Substitutions in a minibinder against a Methylobacterium DUF3828 protein

The target is a DUF3828 domain-containing protein from Methylobacterium.

Target sequence: MKKTILALSLLGYGLAPALAADPGPEATVKKLYAEPHPNHSSVYSKRLQGLFDADAKQANGATGNLDFDYRLNGEPLKPDTVKNLTFKEATEGKDQAKVTVERKGGNGANVIVYDLVREDGGWRVSDAHAIGDRKWQLSTILKGESR

Starting binder: MTEDEYFNLGRELYAEIKRRLKSNPEAAAEFIEQQKAFREARGTPKSGIMGPYLEEAVRFLEAFLRFLDAQQ

In silico complex, binder last:
Amino acid sequence: MKKTILALSLLGYGLAPALAADPGPEATVKKLYAEPHPNHSSVYSKRLQGLFDADAKQANGATGNLDFDYRLNGEPLKPDTVKNLTFKEATEGKDQAKVTVERKGGNGANVIVYDLVREDGGWRVSDAHAIGDRKWQLSTILKGESR
Amino acid sequence: MTEDEYFNLGRELYAEIKRRLKSNPEAAAEFIEQQKAFREARGTPKSGIMGPYLEEAVRFLEAFLRFLDAQQ
Repeated sequence: MKKTILALSLLGYGLAPALAADPGPEATVKKLYAEPHPNHSSVYSKRLQGLFDADAKQANGATGNLDFDYRLNGEPLKPDTVKNLTFKEATEGKDQAKVTVERKGGNGANVIVYDLVREDGGWRVSDAHAIGDRKWQLSTILKGESR
Repeated sequence: MTEDEYFNLGRELYAEIKRRLKSNPEAAAEFIEQQKAFREARGTPKSGIMGPYLEEAVRFLEAFLRFLDAQQ
């Protein structure tokens, strides 16, 4: 009985995860770039994941309304991609944030802005849009609205 | 033409094709098969049509629009 009490004390110390903190907006967006595909992620808001699911359902095995990997403005995701990106977080209140993603040395030409909201105790990506010469909004594309 | 211009043109062509296919299920099935072939030949099954081969994608979409026009 005395040994069991000591084991519980050690478990209390040893089981507290050092990384229990909620990931911030930037870490949330970086996780998207680790996904093998842009169409499904635990970091999407329920609404945005629902738009992806609806697009896939109507496409019935074809390419949906979203016809490119939006995370890189149509370029393929490569293993070293994240190293070549800058991520700039802007908090817009307690429950809203933006993360701006740009290629290092890209001279501002191809910029993607992620919108984030708080949902279910964490940051979630709720939309994205491109600034510059490739202008689009993710939610608009997924709904089948041209722009 | 710049890569950005090819990208934007391709998106316009893709949207037009999707609009035309809403009323043409046989052509829609053909487009599905040709898209799959395009992606597989270029190793871009996850990037969609508008991936790293933007000029080739525009040429593919233009050819498919010409196919649709010829059916009238």

All structures and changes in binding described here are computed predictions, untested by experiment.

Problem 1. The starting binder is the first incumbent, the design to beat. Its I32, in helix 2, rests against target A62. What does I32→R do?

Solution. Predicted affinity decreases. Arginine still touches A62, but a backbone hydrogen bond between binder I49 and target D67 is lost. The new charge may be poorly accommodated without a polar partner.

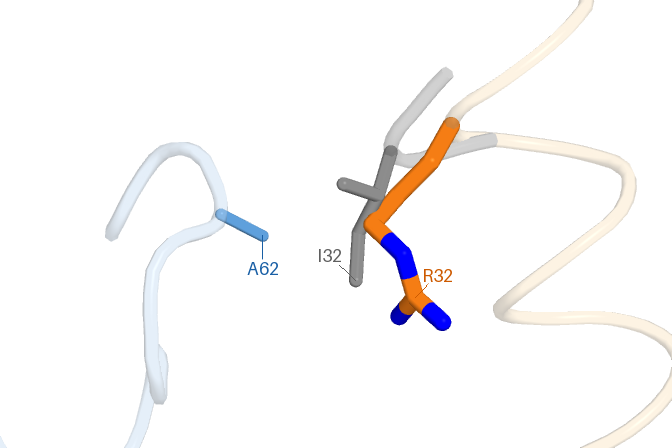
I32→R beside target A62, with the old side chain gray, the new one orange and target residues blue. Here and below, any dashes link polar atoms that lie close in one sampled model; the discussion ignores those that don't recur across predictions.

Problem 2. K46, in the binder's loop, just grazes target H37. How does K46→R compare?

Solution. The substitution is predicted to be neutral and is not kept. Arginine lies against H37 and hydrogen-bonds to it, but the gain may only offset the cost of ordering a flexible side chain.

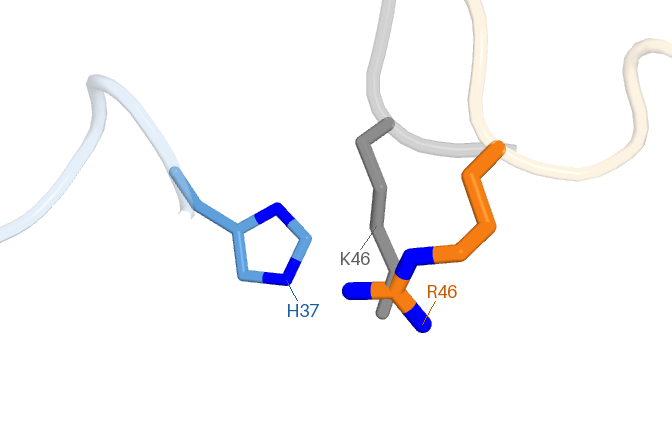
K46→R beside target H37.

Problem 3. F7, in binder helix 1, nestles against target F68, R134 and W136. What follows from F7→L?

Solution. The mutant ranks far lower, and no reliable bound arrangement emerges. Leucine is hydrophobic too, but probably cannot replace a broad, flat ring among two aromatic side chains and an arginine.

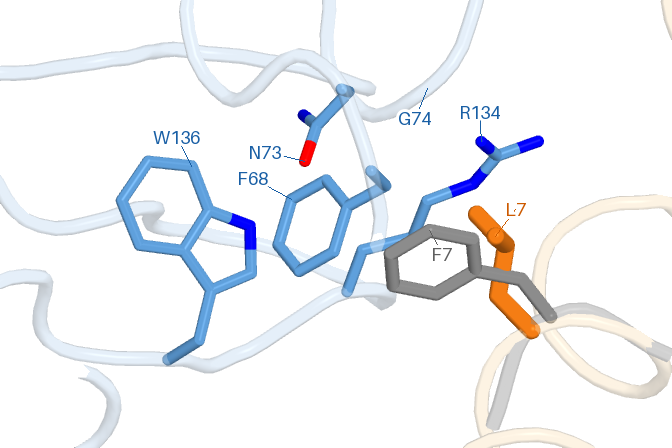
F7→L overlaid on the incumbent's pose, near target F68, R134 and W136.

Problem 4. Binder loop residue G48 makes only glancing contact with target D67 and F68. How does G48→F fare?

Solution. Predicted affinity increases, and this mutant becomes the incumbent. The ring lies against target P38, L66, D67, F68 and D69. Binder M50 also gains contact with D67, while binder I49 loses its backbone hydrogen bond there. Covering surface that glycine leaves open likely outweighs that loss.

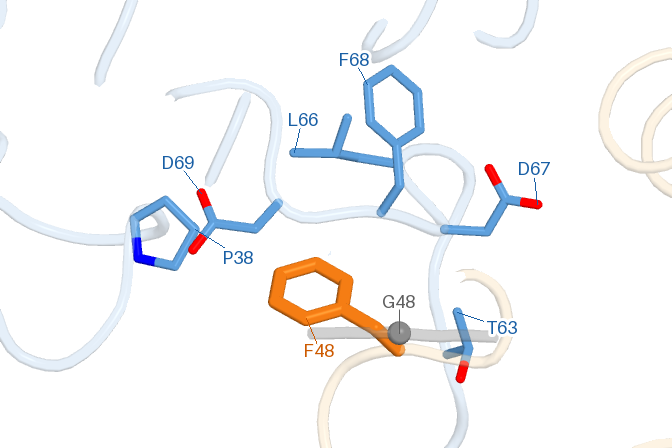
G48→F among target P38, L66, D67, F68 and D69.

Problem 5. K36, in binder helix 2, has no lasting contact with the target. Does K36→L matter?

Solution. It is predicted to be strongly deleterious, leaving the binder's placement uncertain. Direct contacts do not explain this. The lysine may support the binder's own structure or provide a useful charge at longer range.

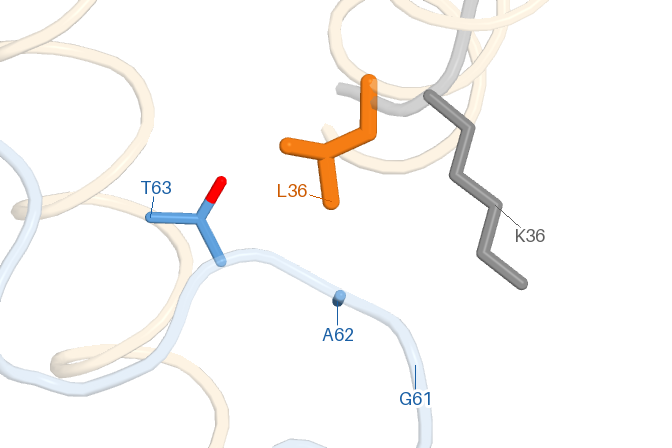
K36→L overlaid on the incumbent's pose, near target G61, A62 and T63.

Problem 6. Binder loop residue M50 touches target D67 and F68 and shares a backbone hydrogen bond with D67. What is the effect of M50→K?

Solution. The mutant ranks lower. Lysine contacts target P76 instead, backbone bonding to D67 shifts to binder F48 and I49, and F48 loses its packing against target P38 and D67. Replacing the nonpolar side chain seems to reseat the loop less favorably.

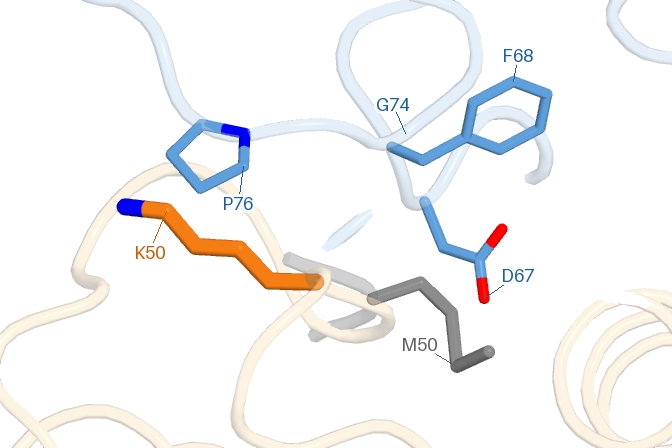
M50→K with target D67, F68, G74 and P76.

Problem 7. Binder F48 spans target P38 and L66 through D69. Where does F48→V rank?

Solution. It comes out about level, and the incumbent keeps F48. Valine reaches only target F68, but binder I49 now packs against target D67 and regains its backbone hydrogen bond, which may compensate.

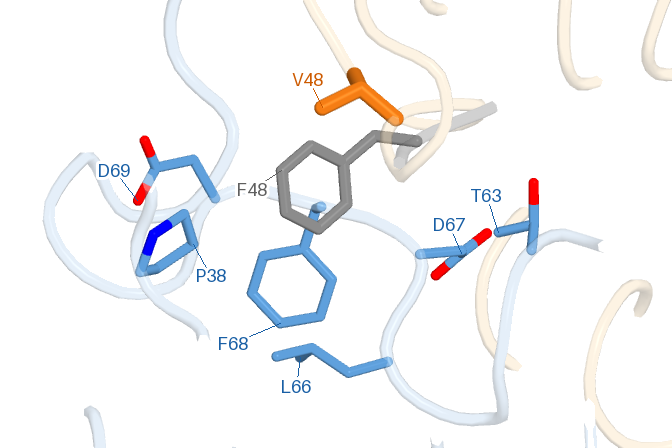
F48→V among target P38, L66, D67, F68 and D69.

Problem 8. Q35, in binder helix 2, hydrogen-bonds to target T63. What happens with Q35→M?

Solution. Predicted affinity decreases. Methionine touches T63 without the hydrogen bond. Elsewhere, binder R11 loses its bond to the backbone of target S146, and binder I49 replaces M50 in packing against target D67. The threonine hydroxyl probably prefers a polar neighbor.

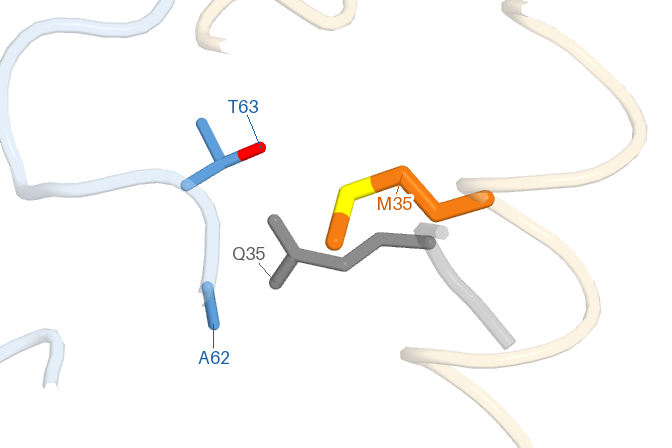
Q35→M beside target A62 and T63.

Problem 9. R11, in binder helix 1, lies against target F68 and I141 and hydrogen-bonds to the backbone of target S146. What does R11→P do?

Solution. Predicted affinity decreases sharply, with no dependable model of the complex. Proline lacks both arginine's reach and the backbone NH that a helix uses, so it likely removes contacts and distorts helix 1 together.

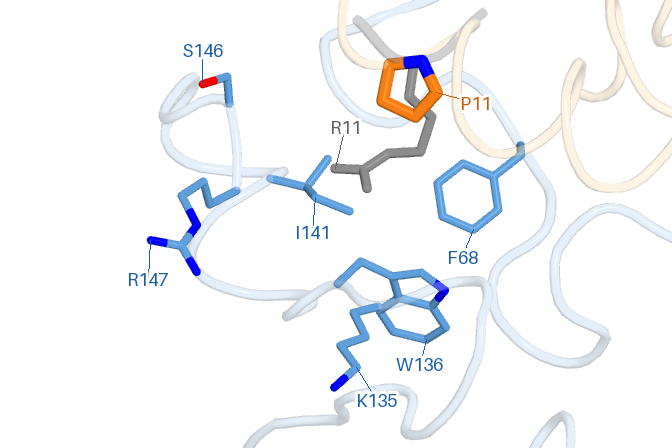
R11→P overlaid on the incumbent's pose, near target F68, I141 and S146.

Problem 10. Y14, in binder helix 1, hydrogen-bonds to the target backbone at T63 and G64 and touches N65 and D67. How does Y14→L compare?

Solution. The substitution is predicted to be deleterious. Leucine retains only the D67 contact, and binder R11 trades its bond to target S146 for a salt bridge with D67. Losing the tyrosine's hydrogen bonds is the likely cost.

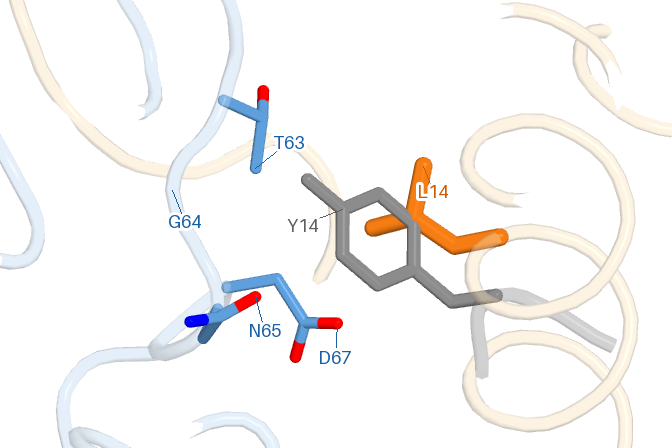
Y14→L with target T63, G64, N65 and D67.

Problem 11. I49, in the binder's loop, only brushes target D67. What comes of I49→S?

Solution. This mutant ranks far lower and cannot be placed on the target with confidence. So light a contact does not account for the result. Isoleucine may help hold the loop against the binder's own helices, a job for which small, polar serine is poorly suited.

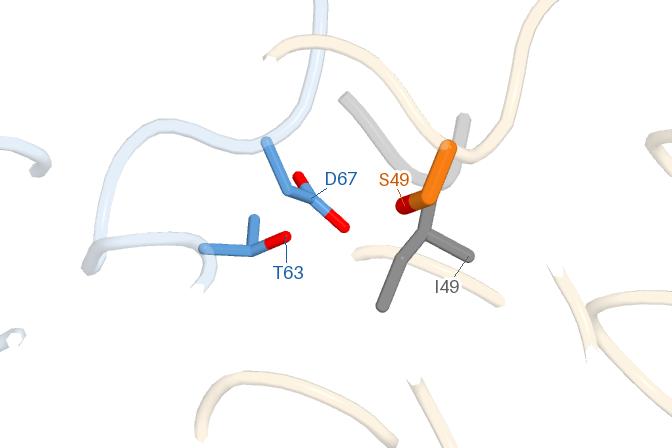
I49→S near target T63 and D67.

Problem 12. Binder I32 still rests against target A62. What is the effect of I32→E?

Solution. The substitution is predicted to be beneficial and joins F48 in the new incumbent. Glutamate packs against target A62 and T63 and hydrogen-bonds to both the backbone and side chain of T63. Binder Y14 now bonds to that side chain too, while binder R11 loses its bond to target S146. A carboxylate can accept hydrogen bonds from both an NH and a hydroxyl, which plausibly explains the fit.

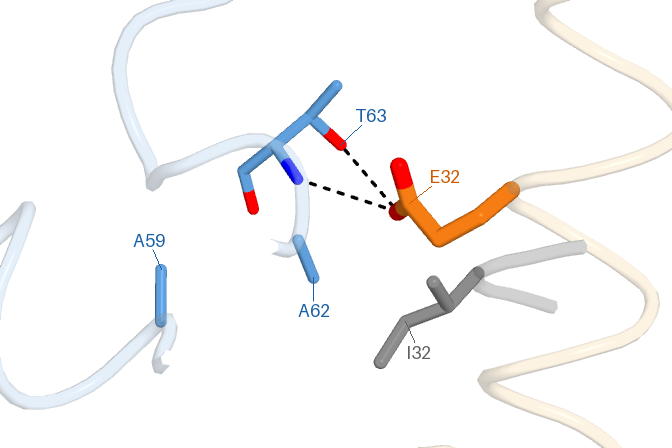
I32→E with target A59, A62 and T63.

Problem 13. With E32 in place, binder F48 still covers target P38 and L66 through D69. How does F48→G fare?

Solution. Predicted affinity decreases greatly, and no trustworthy pose is found. Glycine presumably gives up the ring's packing and loosens the loop. The starting binder does have a modelled pose with G48, so the size of this penalty may depend on the rest of the sequence.

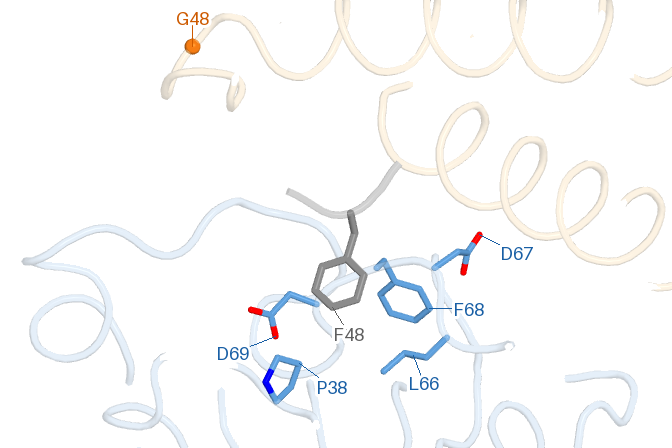
F48→G overlaid on the incumbent's pose, among target P38, L66, D67, F68 and D69.

Problem 14. Binder E32 touches target A62 and T63 and hydrogen-bonds to the latter. Where does E32→L rank?

Solution. It ranks lower than the incumbent. Leucine keeps only the A62 contact, and binder Y14 shifts from the side chain of T63 back to its backbone. Nonpolar packing apparently cannot replace glutamate's hydrogen bonds.

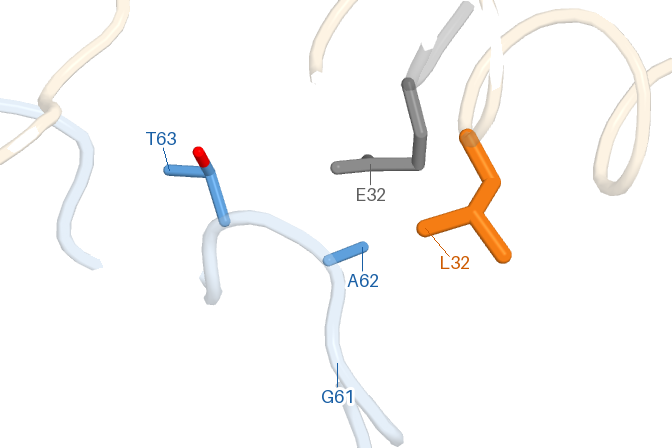
E32→L beside target G61, A62 and T63.

Problem 15. In this incumbent, loop residue K46 makes no persistent target contact. What does K46→D do?

Solution. Predicted affinity decreases. Aspartate hydrogen-bonds to target H37, but binder F48 loses its packing against target P38 and D67, even as it gains a backbone bond to D67. The charge reversal may shift the loop near the target's acidic D67 and D69. As with arginine here, a bond to H37 brings no net gain.

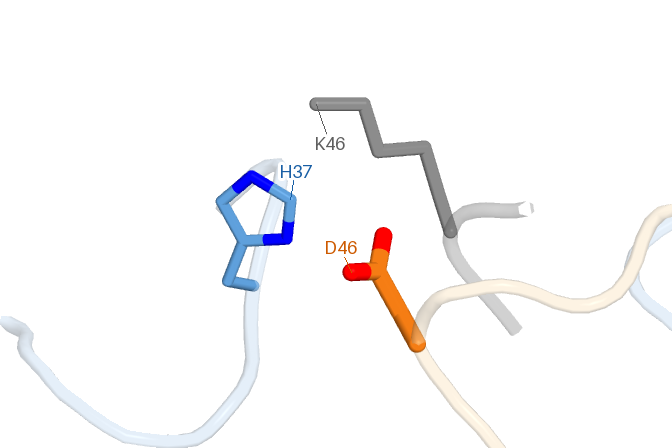
K46→D beside target H37.

Problem 16. Binder E32 bonds to both the backbone and the hydroxyl of target T63. What happens with the similarly shaped E32→Q?

Solution. The change is predicted to be deleterious. Glutamine still touches target A62 but bonds to the backbone of target G61 instead, and binder Y14 returns to the T63 backbone. An amide replaces one acceptor with a donor and removes the charge, so shape alone seems insufficient.

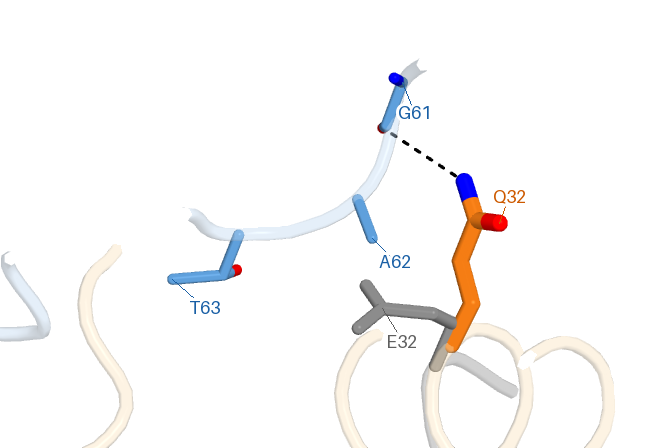
E32→Q beside target G61, A62 and T63.

Problem 17. Binder Y14 hydrogen-bonds to target T63 and the G64 backbone, and lies against N65 and D67. How does Y14→R compare?

Solution. The mutant ranks lower. Arginine keeps the G64 bond and D67 contact and adds a salt bridge to D67. However, binder residues 14, K18 and Q35 all lose hydrogen bonds to target T63, and binder F48 leaves target P38. The salt bridge and a new bond from binder R39 to T63 apparently do not repay these losses.

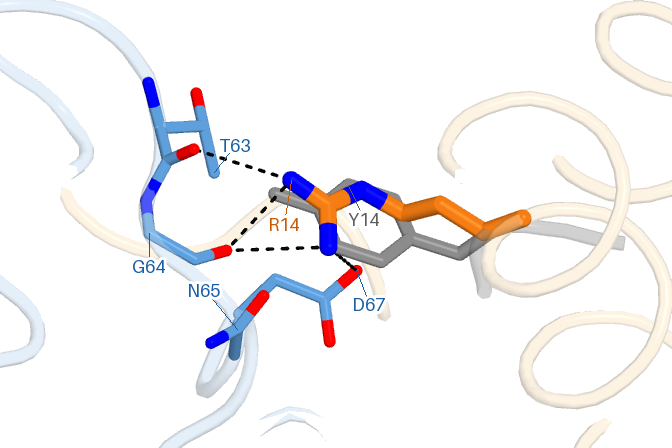
Y14→R with target T63, G64, N65 and D67.

Problem 18. The ring of binder F48 contacts target P38 and L66 through D69. What follows from F48→I?

Solution. Predicted affinity decreases steeply. Isoleucine touches only target F68, just as the neutral valine does, so lost ring contacts cannot be the whole explanation. The valine mutant gains contacts between binder I49 and target D67, whereas this one gains none. That may matter, but the two also differ at binder position 32, which leaves the cause uncertain.

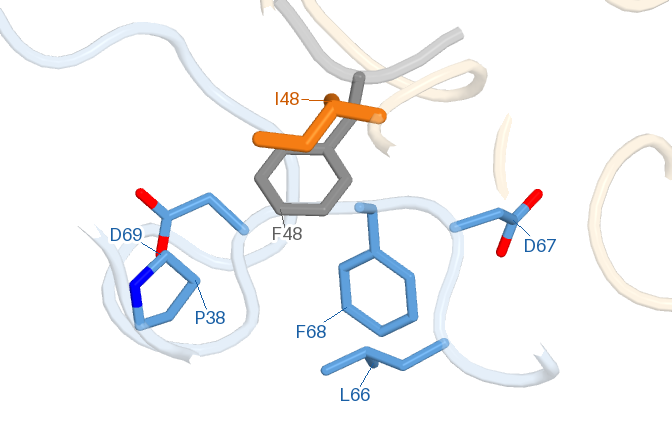
F48→I among target P38, L66, D67, F68 and D69.

Problem 19. Binder E32 sits against target A62 while hydrogen-bonding to T63. What is the effect of E32→K?

Solution. This substitution is predicted to be deleterious. Lysine leaves T63, bonding to the backbone of target N60 and touching G61 and A62. Binder Y14 moves to the T63 backbone, and binder D4 and R11 lose packing against target R134 and I141, respectively. Lysine cannot accept hydrogen bonds as glutamate does, which probably makes it a poorer match for T63.

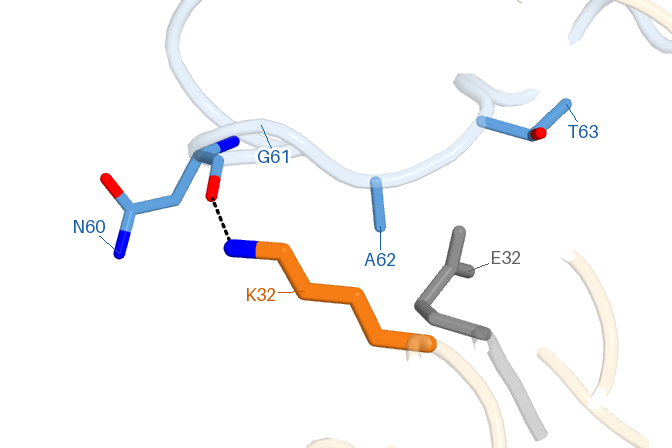
E32→K with target N60, G61, A62 and T63.

The best design overall is the last incumbent, G48→F/I32→E. It ranks far higher than the starting binder, and its interface is predicted with confidence.

Final binder: MTEDEYFNLGRELYAEIKRRLKSNPEAAAEFEEQQKAFREARGTPKSFIMGPYLEEAVRFLEAFLRFLDAQQ

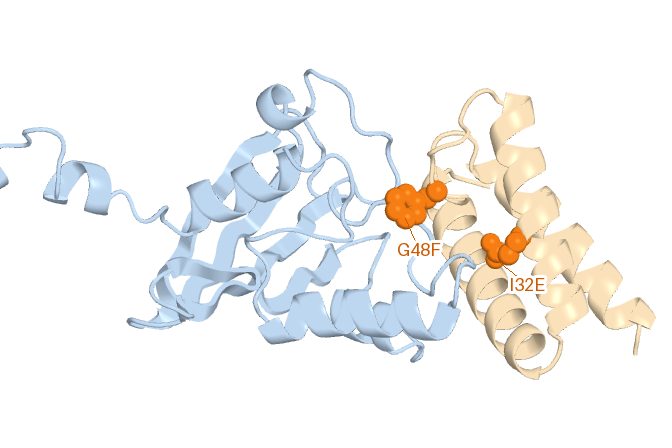
The final complex, with the target pale blue, the binder pale orange and the substituted side chains E32 and F48 as orange spheres.

The predictions favor a binder that surrounds target T63 with hydrogen-bonding partners. Glutamate at binder position 32 is preferred over the nonpolar, amide and basic side chains tried, and it is accompanied by binder Y14, K18 and Q35. Around target F68, they favor large side chains with broad packing surfaces: phenylalanine at binder positions 7 and 48, and arginine at 11. Binder M50 holds the loop against target D67, while binder D4 forms a salt bridge with target R134 and binder N8 bonds to the backbone of target D133, although neither D4 nor N8 is varied here.

The models argue against removing the binder's aromatic rings at 7, 14 and 48, with valine at 48 tolerated in one background. They also disfavor proline at 11, lysine at 50 and aspartate at 46. Binder K36 and I49 are best retained despite having little contact with the target, and a new hydrogen bond or salt bridge is not expected to help if it displaces the contacts around target T63 or the packing of binder F48.